Student: The target is a lumazine-binding protein from Flavobacteriaceae, or possibly one domain of it, and the binder is an antibody Fv.

Target: MQRITIDATGKASIREQDFDEFLKALVSIPKTVTFKETIKSYSIQIDGPMANVWTPYEFSRDGKVDHCGVNSFQLFKDGENWKIIYIIDTGLKDGCARGEN

Starting design: VH: DVQLQESGPSLVKPSQTLSLTCSVTGDSVIANFWSWIRKFPGNRLEYMGYVGYRGYIYYNPSLKSRISITRDTSKNQYYLDLNSVTTEDTATYYCANFGLTYWGQGTLVTVSA VL: DIVLTQSPATLSVTPGNSVSLSCRASQSVEKYLHWYQQKSHESPRLLIKAATELLSGIPSRFSGSGSGTDFTLSINSVETEDFGMYFCQQIDSSPDTFGGGTKLEIK

Predicted complex (target, then binder):
Amino acid sequence: MQRITIDATGKASIREQDFDEFLKALVSIPKTVTFKETIKSYSIQIDGPMANVWTPYEFSRDGKVDHCGVNSFQLFKDGENWKIIYIIDTGLKDGCARGEN
Amino acid sequence: DVQLQESGPSLVKPSQTLSLTCSVTGDSVIANFWSWIRKFPGNRLEYMGYVGYRGYIYYNPSLKSRISITRDTSKNQYYLDLNSVTTEDTATYYCANFGLTYWGQGTLVTVSA
Amino acid sequence: DIVLTQSPATLSVTPGNSVSLSCRASQSVEKYLHWYQQKSHESPRLLIKAATELLSGIPSRFSGSGSGTDFTLSINSVETEDFGMYFCQQIDSSPDTFGGGTKLEIK
Repeated sequence: MQRITIDATGKASIREQDFDEFLKALVSIPKTVTFKETIKSYSIQIDGPMANVWTPYEFSRDGKVDHCGVNSFQLFKDGENWKIIYIIDTGLKDGCARGEN
Repeated sequence: DVQLQESGPSLVKPSQTLSLTCSVTGDSVIANFWSWIRKFPGNRLEYMGYVGYRGYIYYNPSLKSRISITRDTSKNQYYLDLNSVTTEDTATYYCANFGLTYWGQGTLVTVSA
Repeated sequence: DIVLTQSPATLSVTPGNSVSLSCRASQSVEKYLHWYQQKSHESPRLLIKAATELLSGIPSRFSGSGSGTDFTLSINSVETEDFGMYFCQQIDSSPDTFGGGTKLEIK
């Protein structure tokens, strides 16, 4: 999977991330929970066994939004189960709660 | 039940890289966000940055490209690398969770010729 | 960066008396201000988050108040274990910043 990061000057870059490590993180349960991810909306397009999902999100620390971005998921329906085949996301530290898209 | 412990050299020469390890027990490094903070002589605290859940990274702009925070989820550890240090980087370095409710004991790193 | 100014720099108190420590922000941080205690040779300890929320295990003699730019940490009936440094931290705007600290010492 890939992640788009934007630095303080507004410059974008792409980082690769290990997909198996990402999956391990999703199923892990933290012992100390001081953050919250909020999905703002879901935009879903489906064509047969293919789907994409666009999810704006915010991450909060102690009630304050710390960063935000969008997840872009590409899914494949394998039998009865939808599987994530690709993820790219963005992370933005500034200007989070002001853009509604 | 959650414990963090810093380890690494206590003396670093100017222009070298300061490298520290945080060992975490009682919580999973892969599942959470993890911070580095330092305290200068004179009691000034600086939040350096974090590495987090899903690979999110934040660095304090005051450190620009000198800082790198990484993790090794198989060892349940995360790391601080600070490049091109000067005597102004002499401080006690702490690792902590995202909410700063658990802190390591701190390790003094002196930058001196 | 948001500057947090703590006053006084040093506060001398006889155990049993009450004290108030001030933290002022250079711009509004709403309620996103935390208070820490640090005793000699120890790591910082979070006492209060979001200006007023006392953490579990912190004695009820500690309390926080304020919002916007002016914040207060109060200690009712100071005990000998309370002496040390106290820091405020804002998490409203990146980067997080800390105040310069108030030293609480025995009179």

What is the site like?

Tutor: It spans helices, strands and loops, mixing hydrophobic F22, F35 and F59 with polar T32 and T34 and charged E37, R61 and D62. Binder residues carry HC or LC for heavy or light chain, numbered sequentially along each; unprefixed residues are the target's. All structures and outcomes here are computed predictions, untested by experiment. Each design builds on the best so far, the template.

Student: HC Y56 touches R3, F59 and H67 and hydrogen-bonds to Y57, while LC K49 pairs with D62. Is the HC Y56D, LC K49A design stronger or weaker?

Tutor: Weaker, by prediction, with no reliable pose. Losing the ring, the salt bridge or both could be responsible.

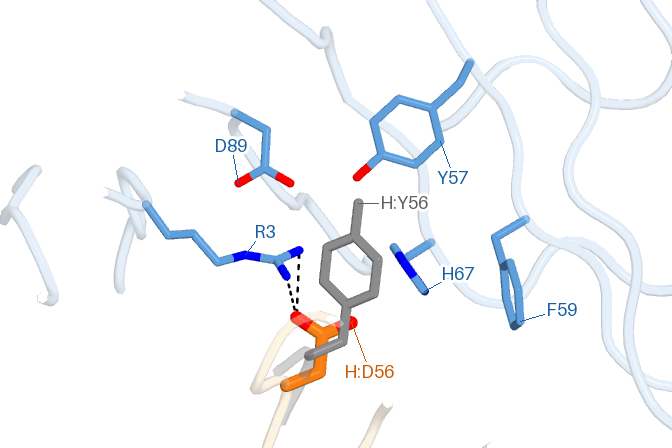
HC Y56D is shown near R3, Y57 and F59, with the old side chain gray, the new one orange and target residues blue. Each close-up shows one of several predicted models, with close polar atoms joined by dashes; only those that persist from model to model count as bonds in the text.

Student: HC A31 rests against S28 and P30. Should HC A31S be avoided?

Tutor: Not necessarily; it's predicted to be neutral, so the template stays. Serine still meets S28, and is probably small enough to fit.

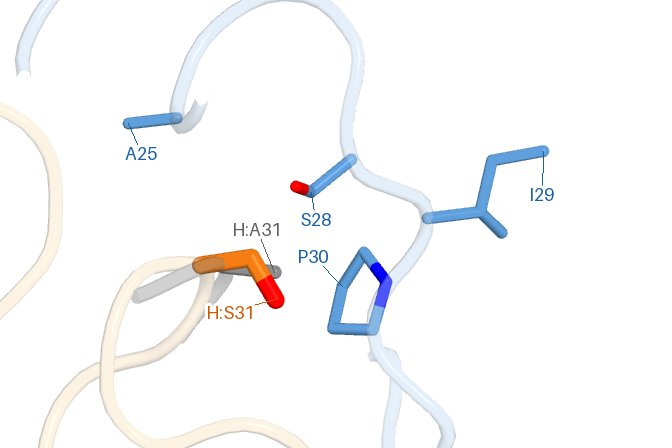
HC A31S is shown beside S28 and P30.

Student: Does HC A31S strengthen the hold when combined with HC Y56F, which removes the hydroxyl bonded to Y57?

Tutor: Yes, predicted binding strengthens, and both edits enter the template. Serine touches S28 and P30, phenylalanine keeps the ring's contacts, and HC Y53 gains F35. Since serine alone is neutral, the gain likely involves the less polar ring.

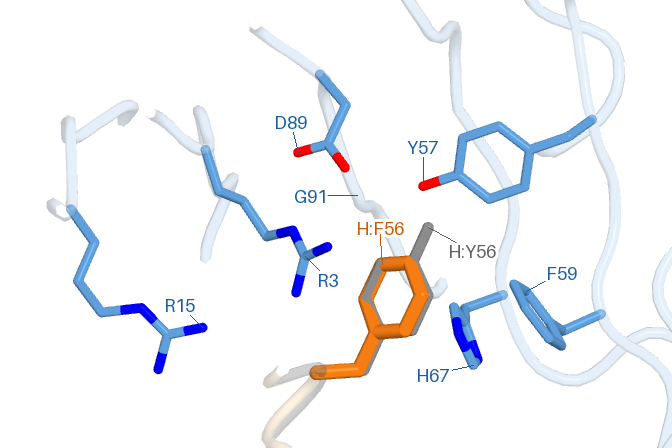
HC Y56F is shown among R3, Y57, F59 and H67.

Student: In CDR-H3, HC F98 lies against F35, R61 and D66. Is HC F98N stronger or weaker than the template?

Tutor: Far weaker in the model, which cannot place it confidently. A small amide probably cannot replace the ring's broad packing surface.

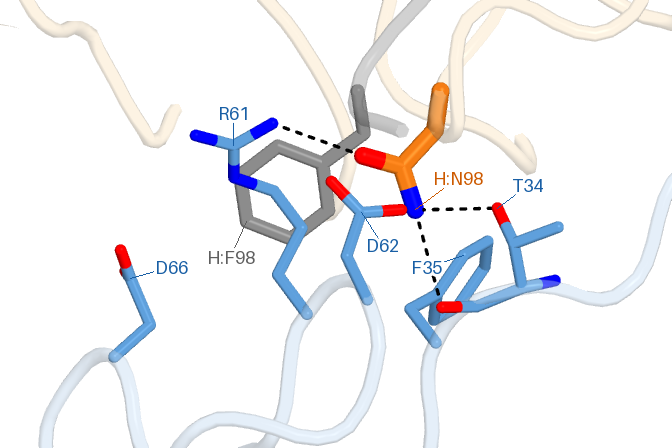
HC F98N is shown with F35, R61 and D66.

Student: HC Y53 contacts A25, F35 and F59. Should HC Y53F with HC F98M be avoided?

Tutor: Yes, predicted binding drops. The pose is uncertain, and either the missing hydroxyl or the missing CDR-H3 ring might matter.

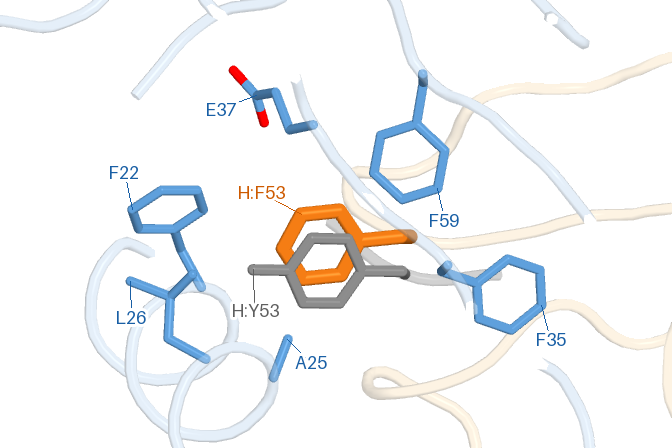
HC Y53F is shown near A25, F35 and F59.

Student: HC Y50 hydrogen-bonds to D66 and H67, while HC N97 grazes T32 and T34. Does HC Y50Q with HC N97Y tighten the hold?

Tutor: No, computed binding gets much weaker, and no dependable pose emerges. Glutamine may miss those bonds, or the new tyrosine may crowd its neighbours.

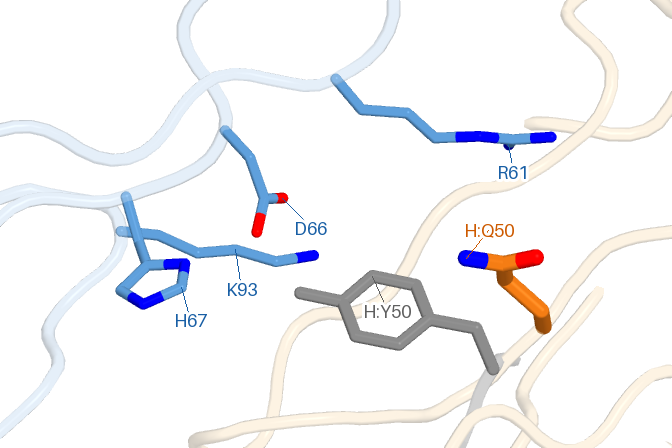
HC Y50Q is shown beside D66 and H67.

Student: In CDR-H2, HC R54 forms salt bridges with E37 and D89, bonds to N71 and touches F22, close to positively charged R3. Is HC R54G stronger or weaker?

Tutor: Weaker, as modelled. Glycine keeps only a backbone bond to R3, suggesting that the side chain's interactions matter.

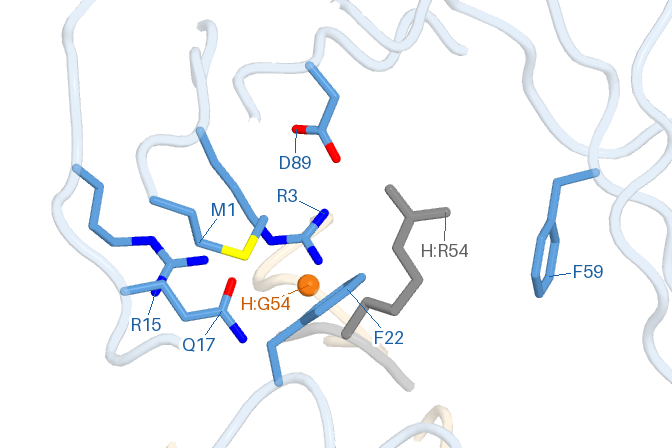
HC R54G is shown with R3, F22 and D89.

Student: Should HC R54K with HC F98W, changing that arginine and the ring against F35 and R61, be avoided?

Tutor: No, the pair boosts predicted binding and joins the template. Lysine keeps the E37 bridge and touches F22 and L26; tryptophan retains F35, R61 and D66. Less repulsion from R3 or a broader ring could help, but neither edit is isolated.

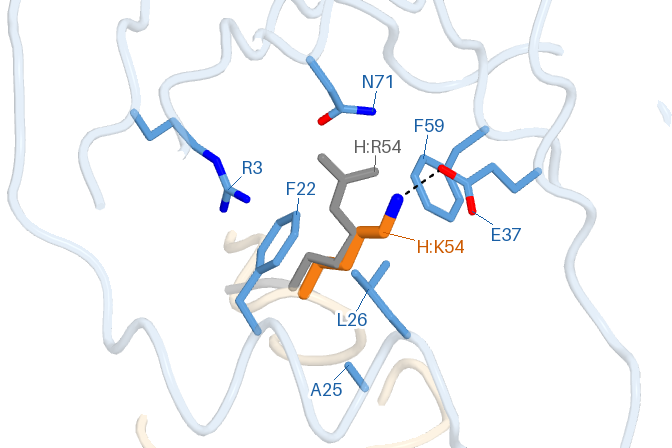
HC R54K is shown among R3, F22, L26 and E37.

Student: HC Y53 sits against A25, F35 and F59, and LC Y32 against G63 and K64. Does HC Y53R with LC Y32D strengthen binding?

Tutor: No, it is predicted to weaken greatly, leaving the pose unresolved. Both edits trade rings for charges, which seems especially unsuitable beside F35 and F59.

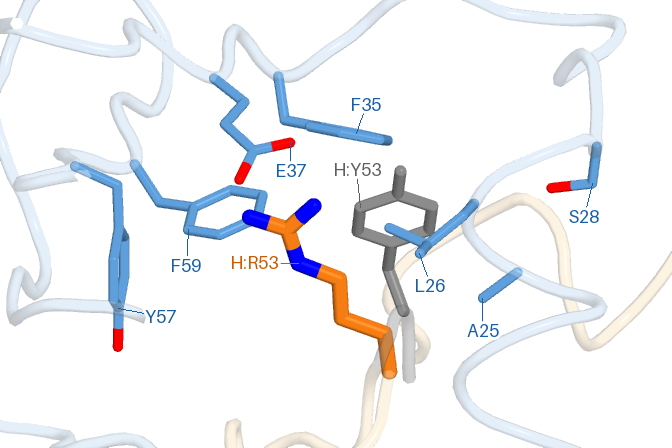
HC Y53R, laid onto the earlier design's pose, is shown near A25, F35 and F59.

Student: HC G99 only brushes T34, R61 and D62. Is HC G99N stronger or weaker?

Tutor: Stronger, by prediction, and it becomes the template. Asparagine bonds to the V33 backbone and meets T34, while HC N32 and HC N97 also gain contact with T34. The amide plausibly secures this target loop.

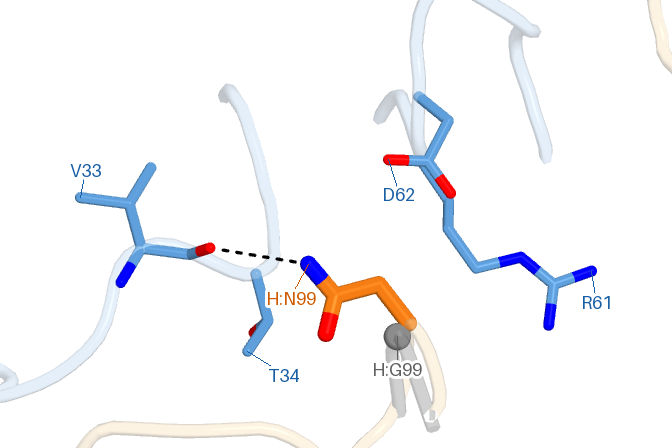
HC G99N is shown beside V33 and T34.

Student: In CDR-H1, HC N32 now hydrogen-bonds to T32 and T34 and touches F35. Should HC N32W be avoided?

Tutor: Yes, modelled binding drops sharply, with no trustworthy pose. Tryptophan is probably too bulky and cannot reproduce the amide's bonds.

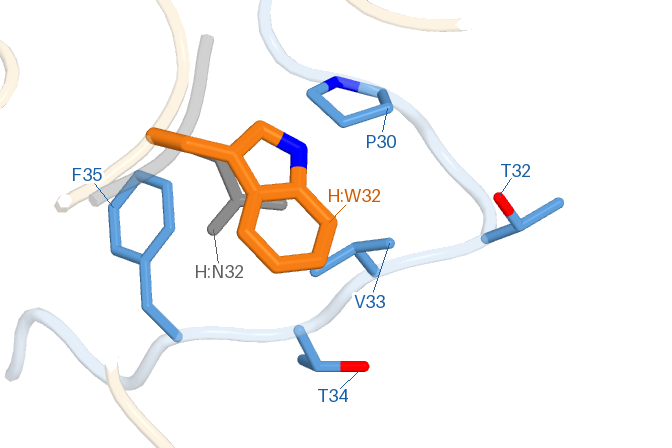
HC N32W is shown with T32, T34 and F35.

Student: HC F33 contacts F35, F59 and H67, while HC W98 reaches from T34 and F35 to R61 and H67. Does HC F33S with HC W98F improve the hold?

Tutor: No, predicted binding gets much weaker. Serine hardly reaches F59, whereas phenylalanine still packs broadly. That points toward the lost HC F33 ring, though the edits aren't separated.

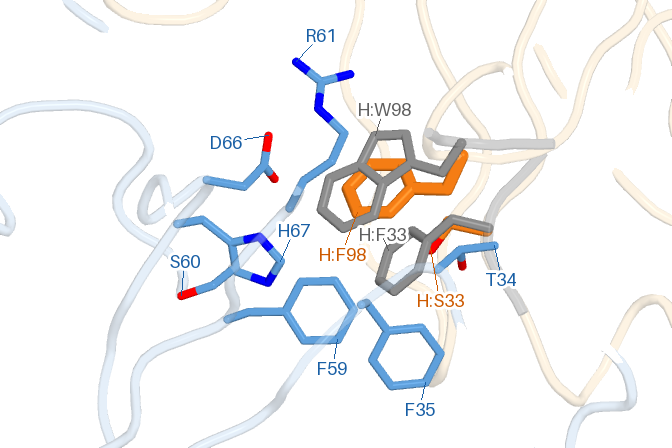
HC W98F and HC F33S are shown among F35, F59, R61 and H67.

Student: HC K54 pairs with E37, and HC W98 covers F35, R61 and D66. Is HC K54V with HC W98D stronger or weaker?

Tutor: Far weaker, as computed. Valine touches F22, A25 and L26 but loses the salt bridge; aspartate bonds to the T32 loop but leaves R61 and D66. The new contacts apparently cannot compensate.

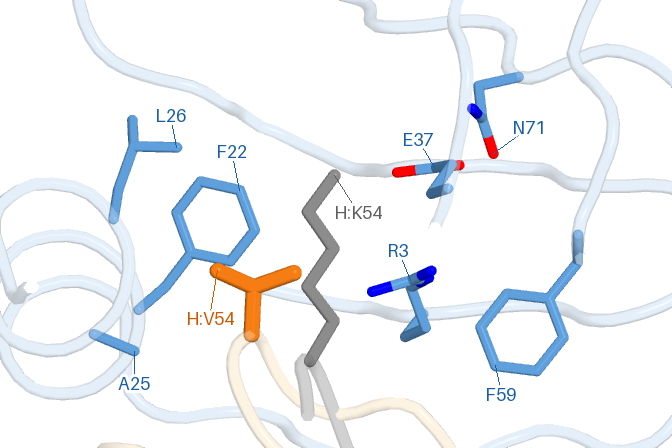
HC K54V is shown near F22, L26 and E37.

Student: Should HC N32L, replacing the amide bonded to T32 and T34, be avoided?

Tutor: Yes, predicted binding falls steeply. Leucine contacts P30, V33 and F35 without those hydrogen bonds. Its size is similar, so polarity seems to be what counts.

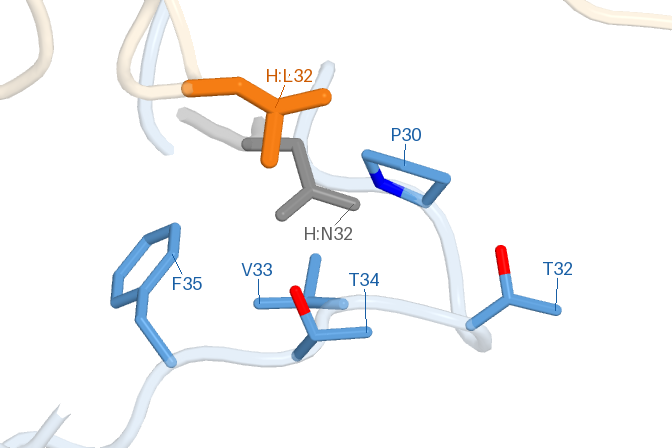
HC N32L is shown with P30, T32, T34 and F35.

Student: Next to that asparagine, HC S31 rests on P30. Does HC S31G with HC N32G strengthen the hold?

Tutor: No, it gets much weaker in the model. Both glycines merely skim the target, and the lost side chains may also leave CDR-H1 floppier.

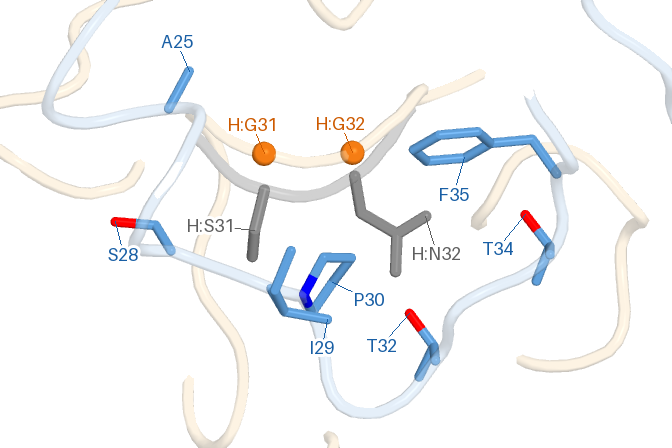
HC N32G and HC S31G are shown near P30, T32 and T34.

Student: Is HC S31G alone, at that P30 contact, stronger or weaker than the template?

Tutor: Weaker, by prediction, though less so than the pair. Glycine only grazes S28, P30 and F35, suggesting that a small side chain helps and that losing HC N32 adds further harm.

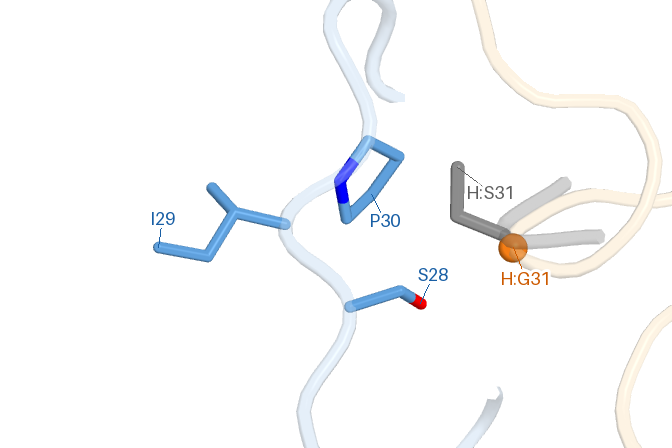
HC S31G is shown beside S28 and P30.

Student: HC Y53 touches A25, F35 and F59, and HC K54 bridges to E37. Should HC Y53M with HC K54Y be avoided?

Tutor: Yes, computed binding drops. Methionine loses F59; the new tyrosine reaches it, along with F22, A25 and L26, but forms no salt bridge. Either loss could explain the result.

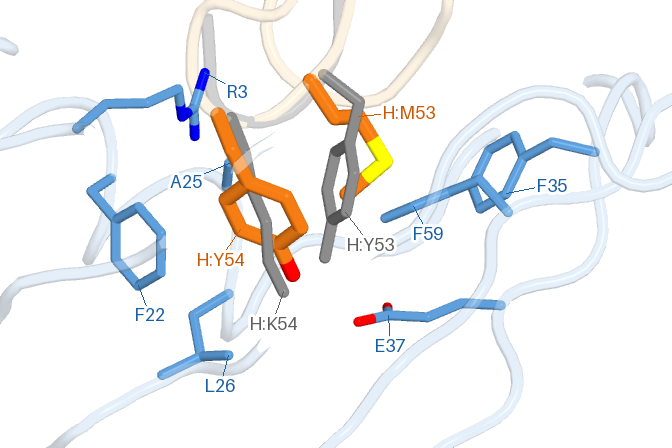
HC K54Y and HC Y53M are shown among F22, F35, E37 and F59.

Student: HC N32 bonds to T32 and T34, and HC F56 lies against R3, Y57, F59 and H67. Does HC N32F with HC F56D strengthen binding?

Tutor: No, it is predicted to be far weaker, with no reliable placement. Lost hydrogen bonds and lost aromatic packing may both contribute.

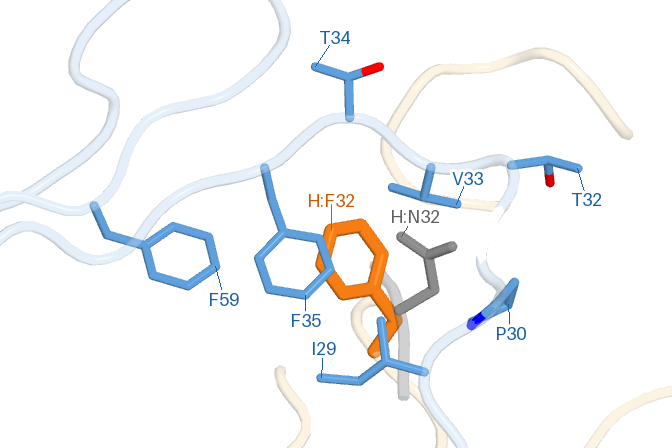
HC N32F is shown with T32, T34 and F35.

Student: Which design is best overall?

Tutor: The one carrying HC A31S, HC R54K, HC Y56F, HC F98W and HC G99N. It is predicted to bind far better than the start, with a confidently modelled interface.

Final design: VH: DVQLQESGPSLVKPSQTLSLTCSVTGDSVISNFWSWIRKFPGNRLEYMGYVGYKGFIYYNPSLKSRISITRDTSKNQYYLDLNSVTTEDTATYYCANWNLTYWGQGTLVTVSA VL: DIVLTQSPATLSVTPGNSVSLSCRASQSVEKYLHWYQQKSHESPRLLIKAATELLSGIPSRFSGSGSGTDFTLSINSVETEDFGMYFCQQIDSSPDTFGGGTKLEIK

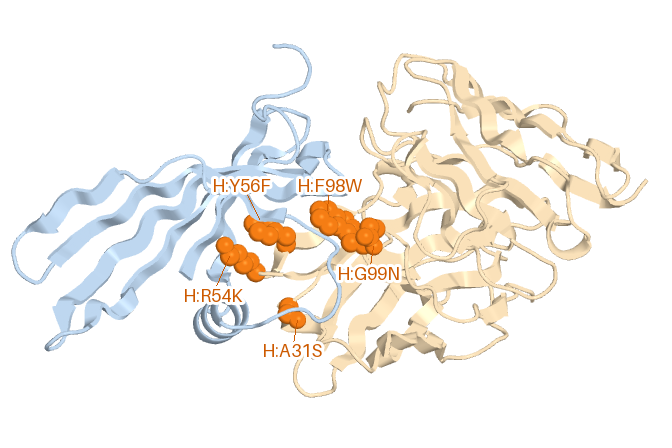
The final complex is shown with the target pale blue, the binder pale orange and side chains that differ from the start as orange spheres.

Student: What does this target want from a binder?

Tutor: The predictions favor aromatic rings over the surface around F35, F59 and H67, supplied by HC F33, HC Y53, HC F56 and HC W98. Along the loop from T32 to T34 they favor hydrogen-bonding amides, HC N32 and HC N99, with small HC S31 beside P30. HC K54 offers a positive charge to E37 and a hydrocarbon stem to F22 and L26. HC Y50's hydrogen bonds and the light chain's salt bridges to R61, D62 and K64 persist, though no design isolates their value.

The predictions argue against glycine at HC 31 or HC 54, hydrophobic replacements for HC N32, and exchanging the central rings for small polar or charged side chains, although that last lesson rests mostly on paired edits.